# Side-chain preferences of a minibinder against a TIGR01244 family phosphatase

The site on this TIGR01244 family phosphatase from Hyphomicrobiales poses a problem of mixed chemistry. It presents charged arginines, nonpolar leucine and methionine side chains, and a run of small residues that leave the backbone accessible. A binder has to cover this surface while compensating the polar groups that it cuts off from water.

Target sequence: MDLKPLDDRVSVSGQVAPGEIGEIARRGFTTLICNRPDGEAPGQPRFEEIAEQAREAGMEAVFLPVTGATLGPAAARQFADAIGRSDGPVLAYCRTGTRSTALWTLSRLMEGDPKDRLRESTARAGYDMSGLLDNA

Starting binder sequence: NMIIERRAEEMKVLFARTQKAFANGSLTSKQKAEILDRAIKKMQAAFKYAEKNGGSKSILDQLLAMIVYSEIQAIVYKND

Structure prediction before any mutation:
Amino acid sequence: MDLKPLDDRVSVSGQVAPGEIGEIARRGFTTLICNRPDGEAPGQPRFEEIAEQAREAGMEAVFLPVTGATLGPAAARQFADAIGRSDGPVLAYCRTGTRSTALWTLSRLMEGDPKDRLRESTARAGYDMSGLLDNA
Amino acid sequence: NMIIERRAEEMKVLFARTQKAFANGSLTSKQKAEILDRAIKKMQAAFKYAEKNGGSKSILDQLLAMIVYSEIQAIVYKND
Repeated sequence: MDLKPLDDRVSVSGQVAPGEIGEIARRGFTTLICNRPDGEAPGQPRFEEIAEQAREAGMEAVFLPVTGATLGPAAARQFADAIGRSDGPVLAYCRTGTRSTALWTLSRLMEGDPKDRLRESTARAGYDMSGLLDNA
Repeated sequence: NMIIERRAEEMKVLFARTQKAFANGSLTSKQKAEILDRAIKKMQAAFKYAEKNGGSKSILDQLLAMIVYSEIQAIVYKND
């Protein structure tokens, strides 16, 4: 399990396994956001299975799936809203963490965060958001 | 400026045609990213021209929205 912090509240990762939920909860995460549609790959855990494990561990689970066609300002606003409702640290995931990072980046741009800070944060996490940040 | 308006309309057509091609399901993620990179360059050129030559806020906003949307798509298709 390789969790990448983006800021004080939000971390991202690739696909979470049901067996990892207990440890995620023990690390203090209170909300799990799934940005991956069900059925993208063989053996992919269904969101409902992840959500069941999250609830049993005392976390909220939020289903906010995106693809290249649906990732945009509306989804970024929903993403920011979910973070705002969380009582504590948030873990967001998709297949590799890329979509979750893009959602975070767009949401922070919409809030007026400095591009250079976002570029540094995402690069440190191992995600290249330059295509978005160079144009915004 | 008729040139600005014409180029903005051409970019709307390019954007719509690109999205339609992606919907048919025959393209790989790599192919989609390559198509997007080329489309983004054209849209950026139209934006820069409009910006320099007094394009309306409406036209600049429309071009920028298409560019940002396409850049997000390209990030996803390149890395996910």

The binder is an 80-residue helical protein that meets the target mainly through helix 3. All structures and binding effects here are inferred by computation, and none is measured. Each variant carries one edit to the binder and is compared with the parent, meaning the best design so far.

1. The edit is aspartate 80 to valine, at the binder's C-terminus. Asp80 forms salt bridges with target Arg95 and Arg99, makes a backbone hydrogen bond with Arg95, and rests against Thr98 and Arg99. With this edit, affinity for the target is predicted to fall steeply. The variant has no reliable bound arrangement, probably because valine cannot offer the arginines a negative side chain. Asp80 stays.

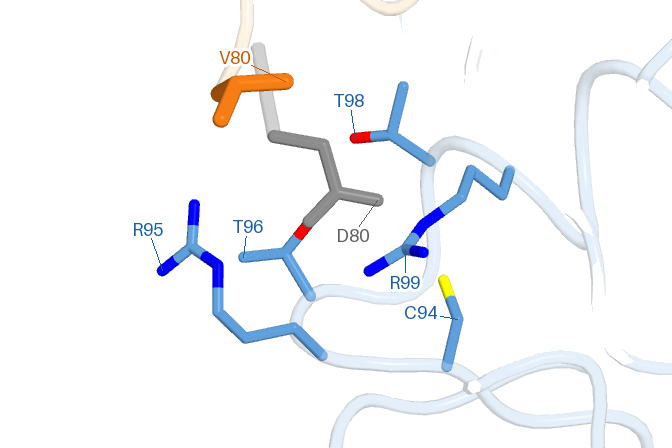
Aspartate 80 to valine, with the old side chain in gray, the new one in orange, and target residues including Arg95, Thr98 and Arg99 in blue. These views use one predicted model apiece and draw its polar contacts as dashes; some don't hold up in repeat predictions, and the text doesn't count them.

2. In helix 3, the edit is glutamine 73 to methionine. Gln73 lies against target Gly68 and hydrogen-bonds to its backbone. Predicted affinity after the edit stands far below that of the parent. The binder can no longer be placed with confidence. Methionine has a similar reach but cannot donate a hydrogen bond, which likely leaves the target backbone without a partner.

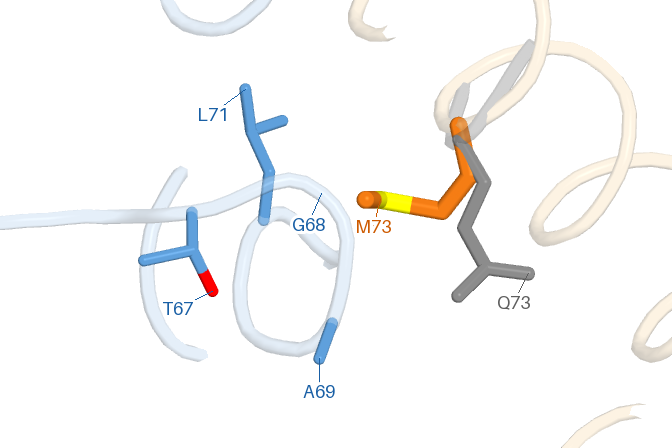
Glutamine 73 to methionine, laid onto the parent's pose, with target Thr67, Gly68, Ala69 and Leu71.

3. Glutamine 73 to tyrosine replaces the same amide, the one bonded to the backbone of target Gly68. The edit is expected to make the binder hold the target far less well. No dependable complex emerges. Tyrosine can donate a hydrogen bond, but its hydroxyl sits at the end of a rigid ring, presumably in the wrong place for this backbone.

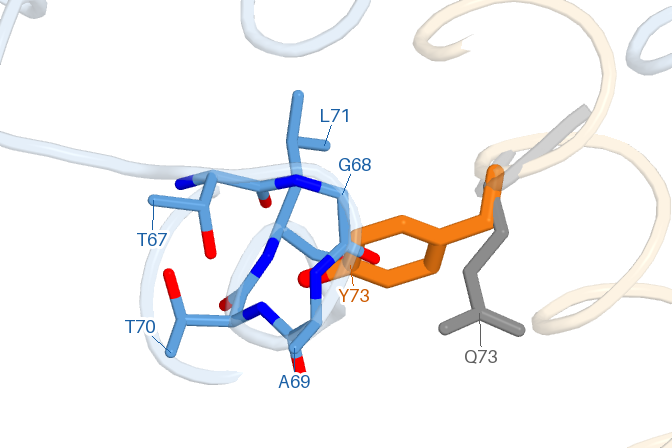
Glutamine 73 to tyrosine, laid onto the parent's pose, with target Thr67 through Leu71.

4. The edit is isoleucine 72 to alanine, in helix 3, where Ile72 touches target Leu71 and Leu132. With alanine here, affinity is predicted to rise sharply. Ala72 meets target Leu106, binder Val68 gains target Ala136, and binder Tyr69 trades its hydrogen bond to the target's Ala69 backbone for contact with Gly72 and Pro73. Binder Glu71 and Asn79 lose their packing against target Asn135 and Thr98, respectively. Such widespread changes suggest that a smaller side chain lets the helix settle differently. This variant becomes the parent.

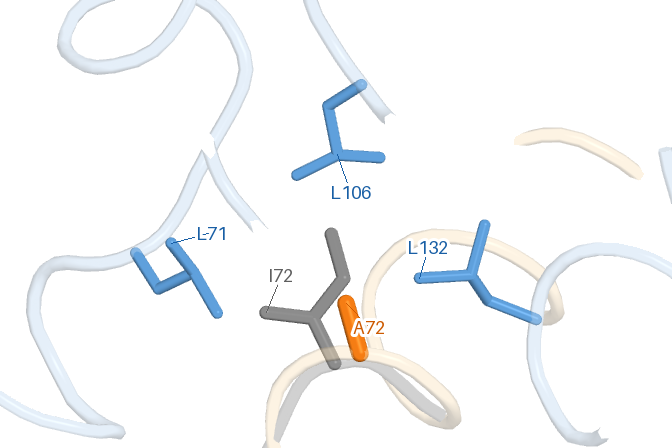
Isoleucine 72 to alanine, with target Leu71, Leu106 and Leu132.

5. Methionine 2 to serine alters the start of helix 1, where Met2 has no lasting contact with the target. Computed affinity stands about level with the parent's. Ser2 makes no lasting contact either, which likely explains the indifference. The edit is not kept.

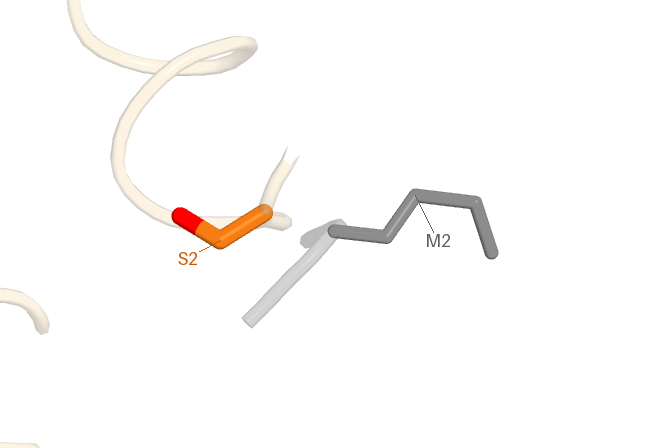
Methionine 2 to serine, with no target residue near enough to draw.

6. The edit is isoleucine 75 to methionine, in helix 3. Ile75 sits against target Met129, Gly131 and Leu132. The change makes the modelled binding far weaker. The variant finds no convincing position on the target. Both residues are nonpolar, so this patch seems to depend on shape, with a branched side chain fitting better than a long, flexible one.

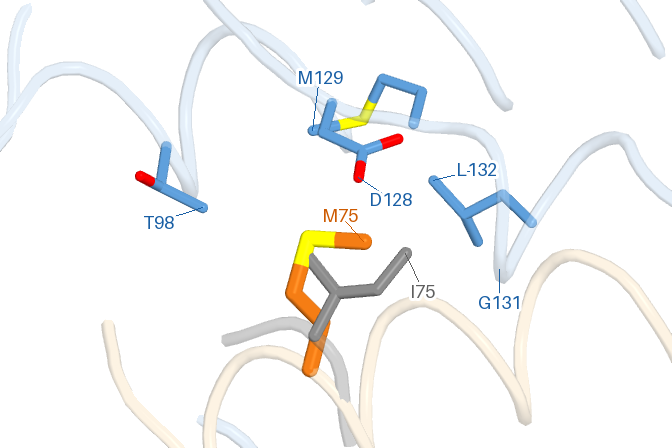
Isoleucine 75 to methionine, with target residues including Met129, Gly131 and Leu132.

7. Alanine 23 to phenylalanine enlarges a helix 1 residue that has no persistent target contact. With this edit, affinity is expected to increase. Phe23 also lacks a persistent contact in this variant, so the contacts do not explain the gain. The edit is carried forward.

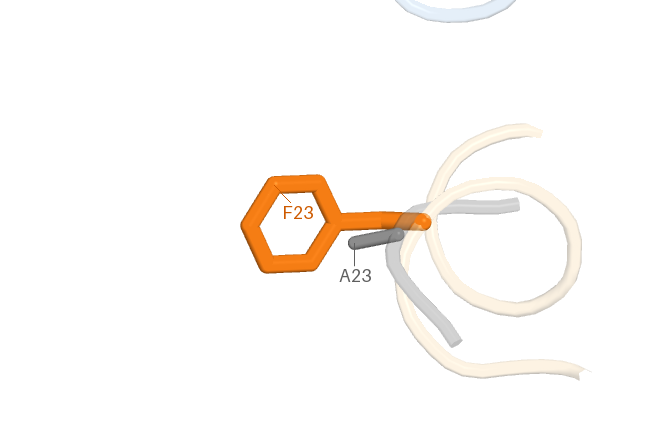
Alanine 23 to phenylalanine, with no target residue near enough to draw.

8. Isoleucine 75 to threonine changes the residue that covers target Met129, Gly131 and Leu132. Predicted affinity stands far below the parent's. Thr75 retains only Met129, although binder Phe22 now meets target Ala69 and binder Asp80 hydrogen-bonds to target Thr96. Threonine is branched but smaller and polar. Taken with the methionine variant, this suggests that the patch needs both the shape and the nonpolar bulk of isoleucine.

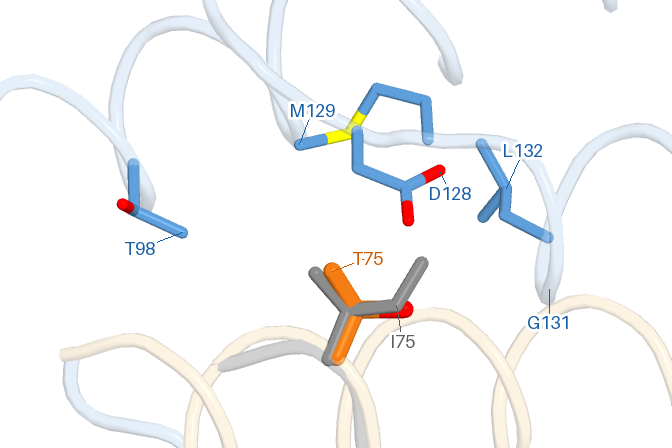
Isoleucine 75 to threonine, with target residues including Met129, Gly131 and Leu132.

9. The edit is leucine 64 to tyrosine, in helix 3, where Leu64 only grazes target Asn135. It is predicted to make the design bind less well. Tyr64 reaches target Ala136, while binder Val68 loses its contact with that residue. The ring may simply displace a neighbor that fits better. The parent is unchanged.

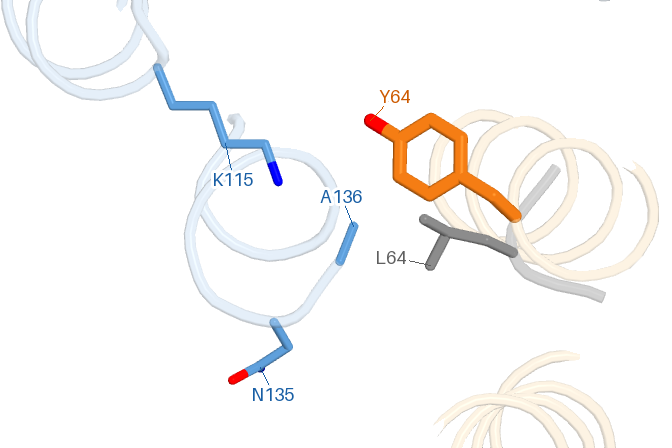
Leucine 64 to tyrosine, with target Lys115, Asn135 and Ala136.

10. Glutamine 73 to phenylalanine replaces the side chain that, in this parent too, hydrogen-bonds to the backbone of target Gly68. Affinity is expected to drop steeply in that event. No trustworthy binding mode appears. Phenylalanine is bulky like tyrosine and has no donor, consistent with a need for a slender polar side chain here.

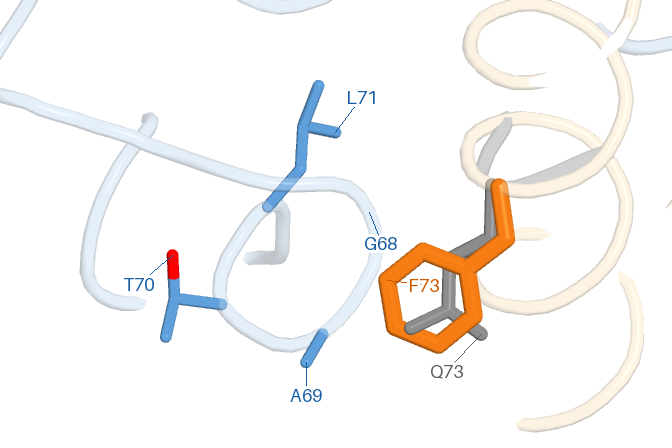
Glutamine 73 to phenylalanine, with target Gly68, Ala69, Thr70 and Leu71.

11. The edit is valine 76 to phenylalanine, late in helix 3. Val76 rests against target Gly68 and Arg99. Computed affinity stands far below that of the parent. The bound arrangement becomes uncertain, plausibly because the ring is too large for the space that valine fills.

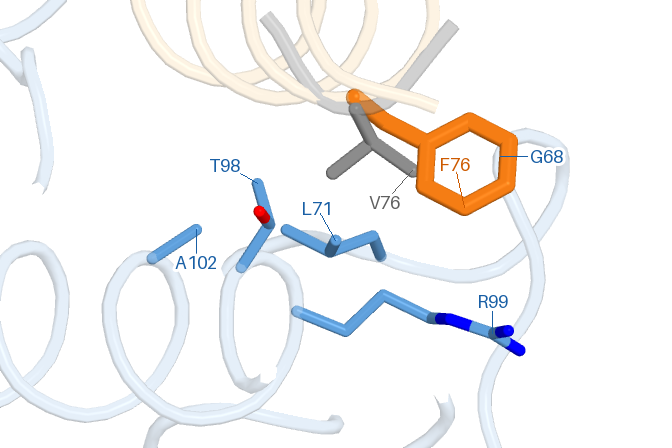
Valine 76 to phenylalanine, with target Gly68, Leu71, Thr98, Arg99 and Ala102.

12. Leucine 64 to arginine puts a charged side chain where leucine brushes target Asn135. The edit makes the modelled binding stronger. Arg64 lies against target Ala136 and, unlike tyrosine, does so without costing binder Val68 its contact. A flexible chain with a water-compatible tip may suit this edge of the site, though no salt bridge is seen. This variant becomes the parent.

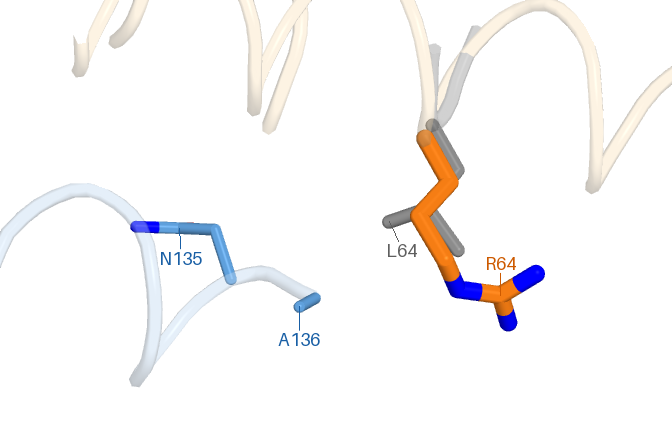
Leucine 64 to arginine, with target Asn135 and Ala136.

13. The edit is phenylalanine 22 to leucine, in helix 1, where Phe22 makes only glancing contact with target Ala69. With leucine, affinity is predicted to increase. Leu22 settles against Ala69, and binder Gln73 gains a hydrogen bond to the backbone of target Leu71. The smaller side chain may let this stretch of the target sit closer. The edit is kept.

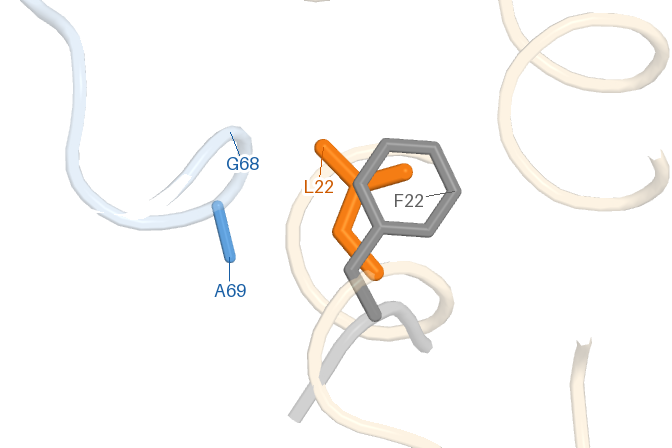
Phenylalanine 22 to leucine, with target Gly68 and Ala69.

14. Glutamine 44 to arginine changes a helix 2 residue that hydrogen-bonds to target Asn135. Predicted affinity stands roughly level with the parent's. Arg44 loses the bond and only skims Asn135, which suggests that this bond contributes little. The parent keeps Gln44.

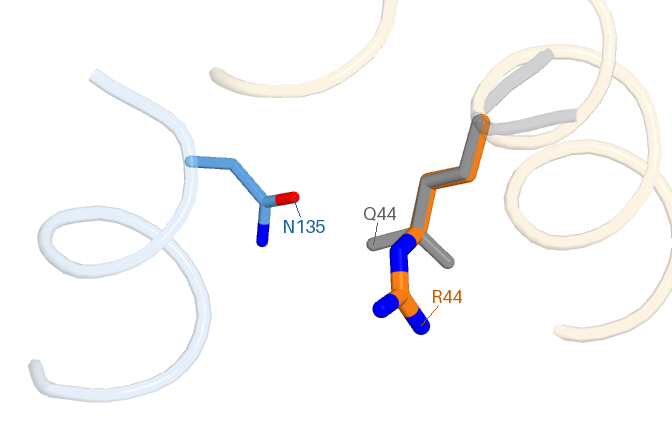
Glutamine 44 to arginine, with target Asn135.

15. Valine 76 to phenylalanine is now made in a parent carrying Arg64 and Leu22, with Val76 still against target Gly68 and Arg99. The edit is predicted to weaken binding, though less severely than before. Phe76 keeps those contacts and adds target Thr67, and binder Asn79 gains a backbone hydrogen bond with target Arg95. However, binder Asp80 no longer rests on target Thr98 and Arg99, and binder Phe23 loses the contact it has in this parent with target Thr70. The ring appears to wedge other residues away, and Val76 stays.

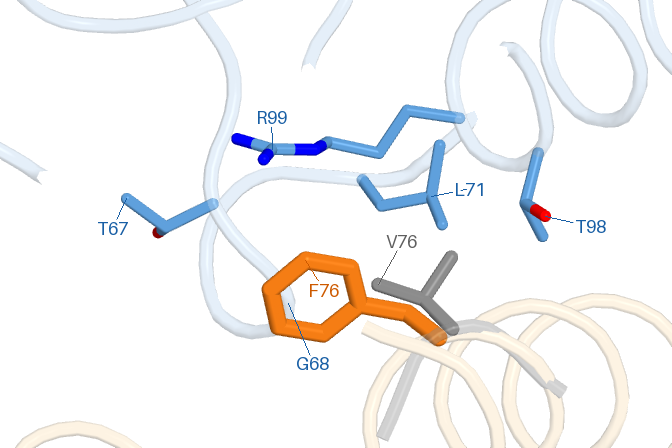
Valine 76 to phenylalanine, with target Thr67, Gly68, Leu71, Thr98 and Arg99.

16. The edit is glutamate 71 to alanine, in helix 3. Glu71 touches target Gly131 and Leu132 and hydrogen-bonds to Asn135. With this edit, affinity is expected to stay about the same. Ala71 retains only Leu132, while binder Ile75 picks up target Gly131. Either the hydrogen bond is worth little or the shifted packing offsets its loss. The edit is not carried forward.

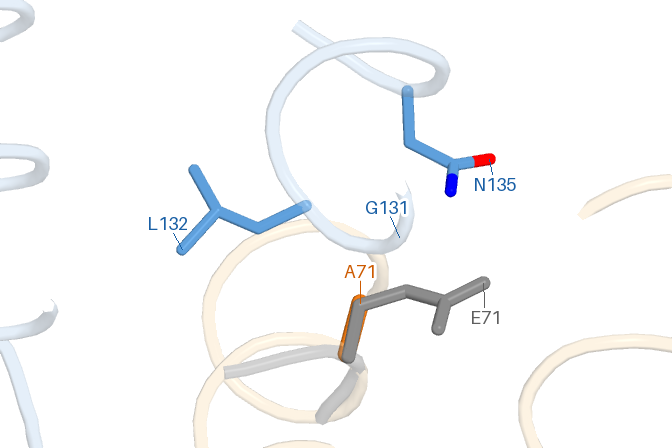
Glutamate 71 to alanine, with target Gly131, Leu132 and Asn135.

17. Glutamine 73 to lysine replaces an amide that now hydrogen-bonds to the backbone of target Gly68 and Leu71. Computed affinity stands about level with the parent's. Lys73 bonds to the backbone of target Gly68, Ala69 and Leu71 and lies against Gly68. Like glutamine, lysine carries a donor on a flexible chain, probably the feature that methionine and the aromatic residues lack. The parent keeps Gln73.

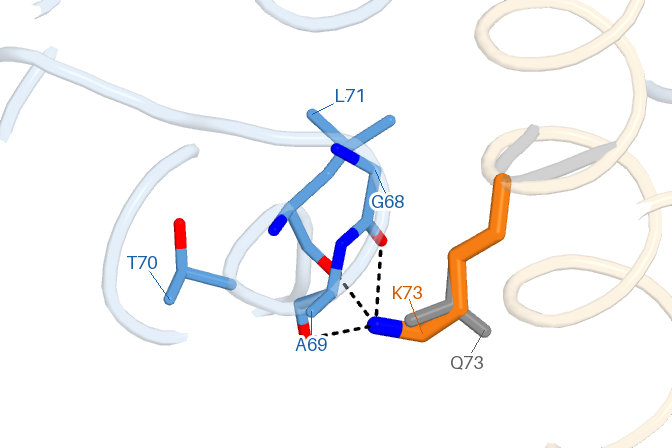
Glutamine 73 to lysine, with target Gly68, Ala69, Thr70 and Leu71.

18. The edit is asparagine 79 to threonine, at the end of helix 3, where Asn79 lightly touches target Thr96 and Thr98. It makes no appreciable difference to predicted binding. Thr79 brushes the same residues and target Arg95, so neither side chain seems to bear much load. The edit is not kept.

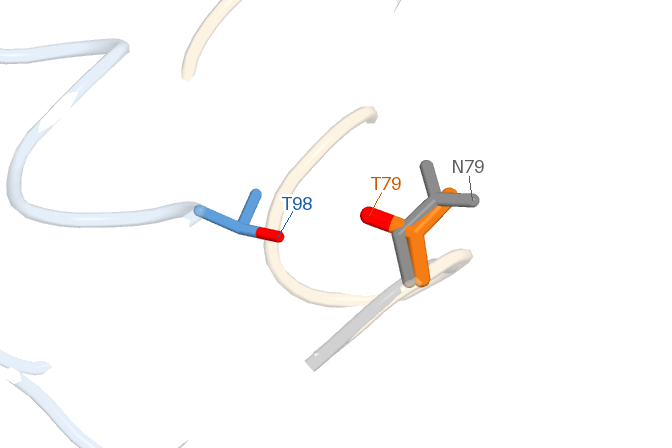
Asparagine 79 to threonine, with target Thr98.

The best design overall is variant 13, which combines isoleucine 72 to alanine, alanine 23 to phenylalanine, leucine 64 to arginine and phenylalanine 22 to leucine. It is predicted to bind far better than the starting design, and its interface is modelled with confidence.

Final binder sequence: NMIIERRAEEMKVLFARTQKALFNGSLTSKQKAEILDRAIKKMQAAFKYAEKNGGSKSILDQLRAMIVYSEAQAIVYKND

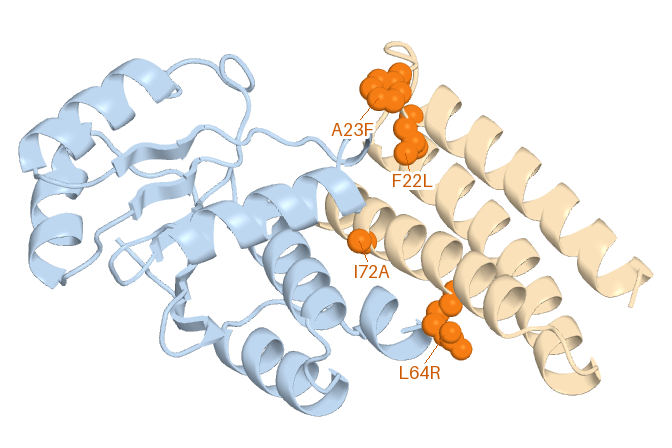
The whole final complex, with the target in pale blue, the binder in pale orange and the side chains that differ from the start as orange spheres.

The predictions favor an interface carried by the binder's helix 3 and C-terminus. Position 80 calls for an acidic side chain facing target Arg95 and Arg99. Position 73 calls for a flexible hydrogen-bond donor, glutamine or lysine, directed at the target backbone from Gly68 to Leu71. The nonpolar positions favor closely matched sizes: a small alanine at 72 against target Leu106, isoleucine at 75 against Met129 and Leu132, and a compact valine at 76 against Gly68 and Arg99.

Around this core, the predictions favor binder Leu22 and Phe23, which in the final complex together cover target Ala69 and Thr70, and binder Arg64 beside target Ala136. Binder positions 2, 44, 71 and 79 each tolerate the one substitution tried. The choices to avoid are a nonpolar replacement for Asp80, methionine or an aromatic ring at 73, the bulk of isoleucine at 72, an unbranched or polar side chain at 75, and an aromatic ring at 64 or 76.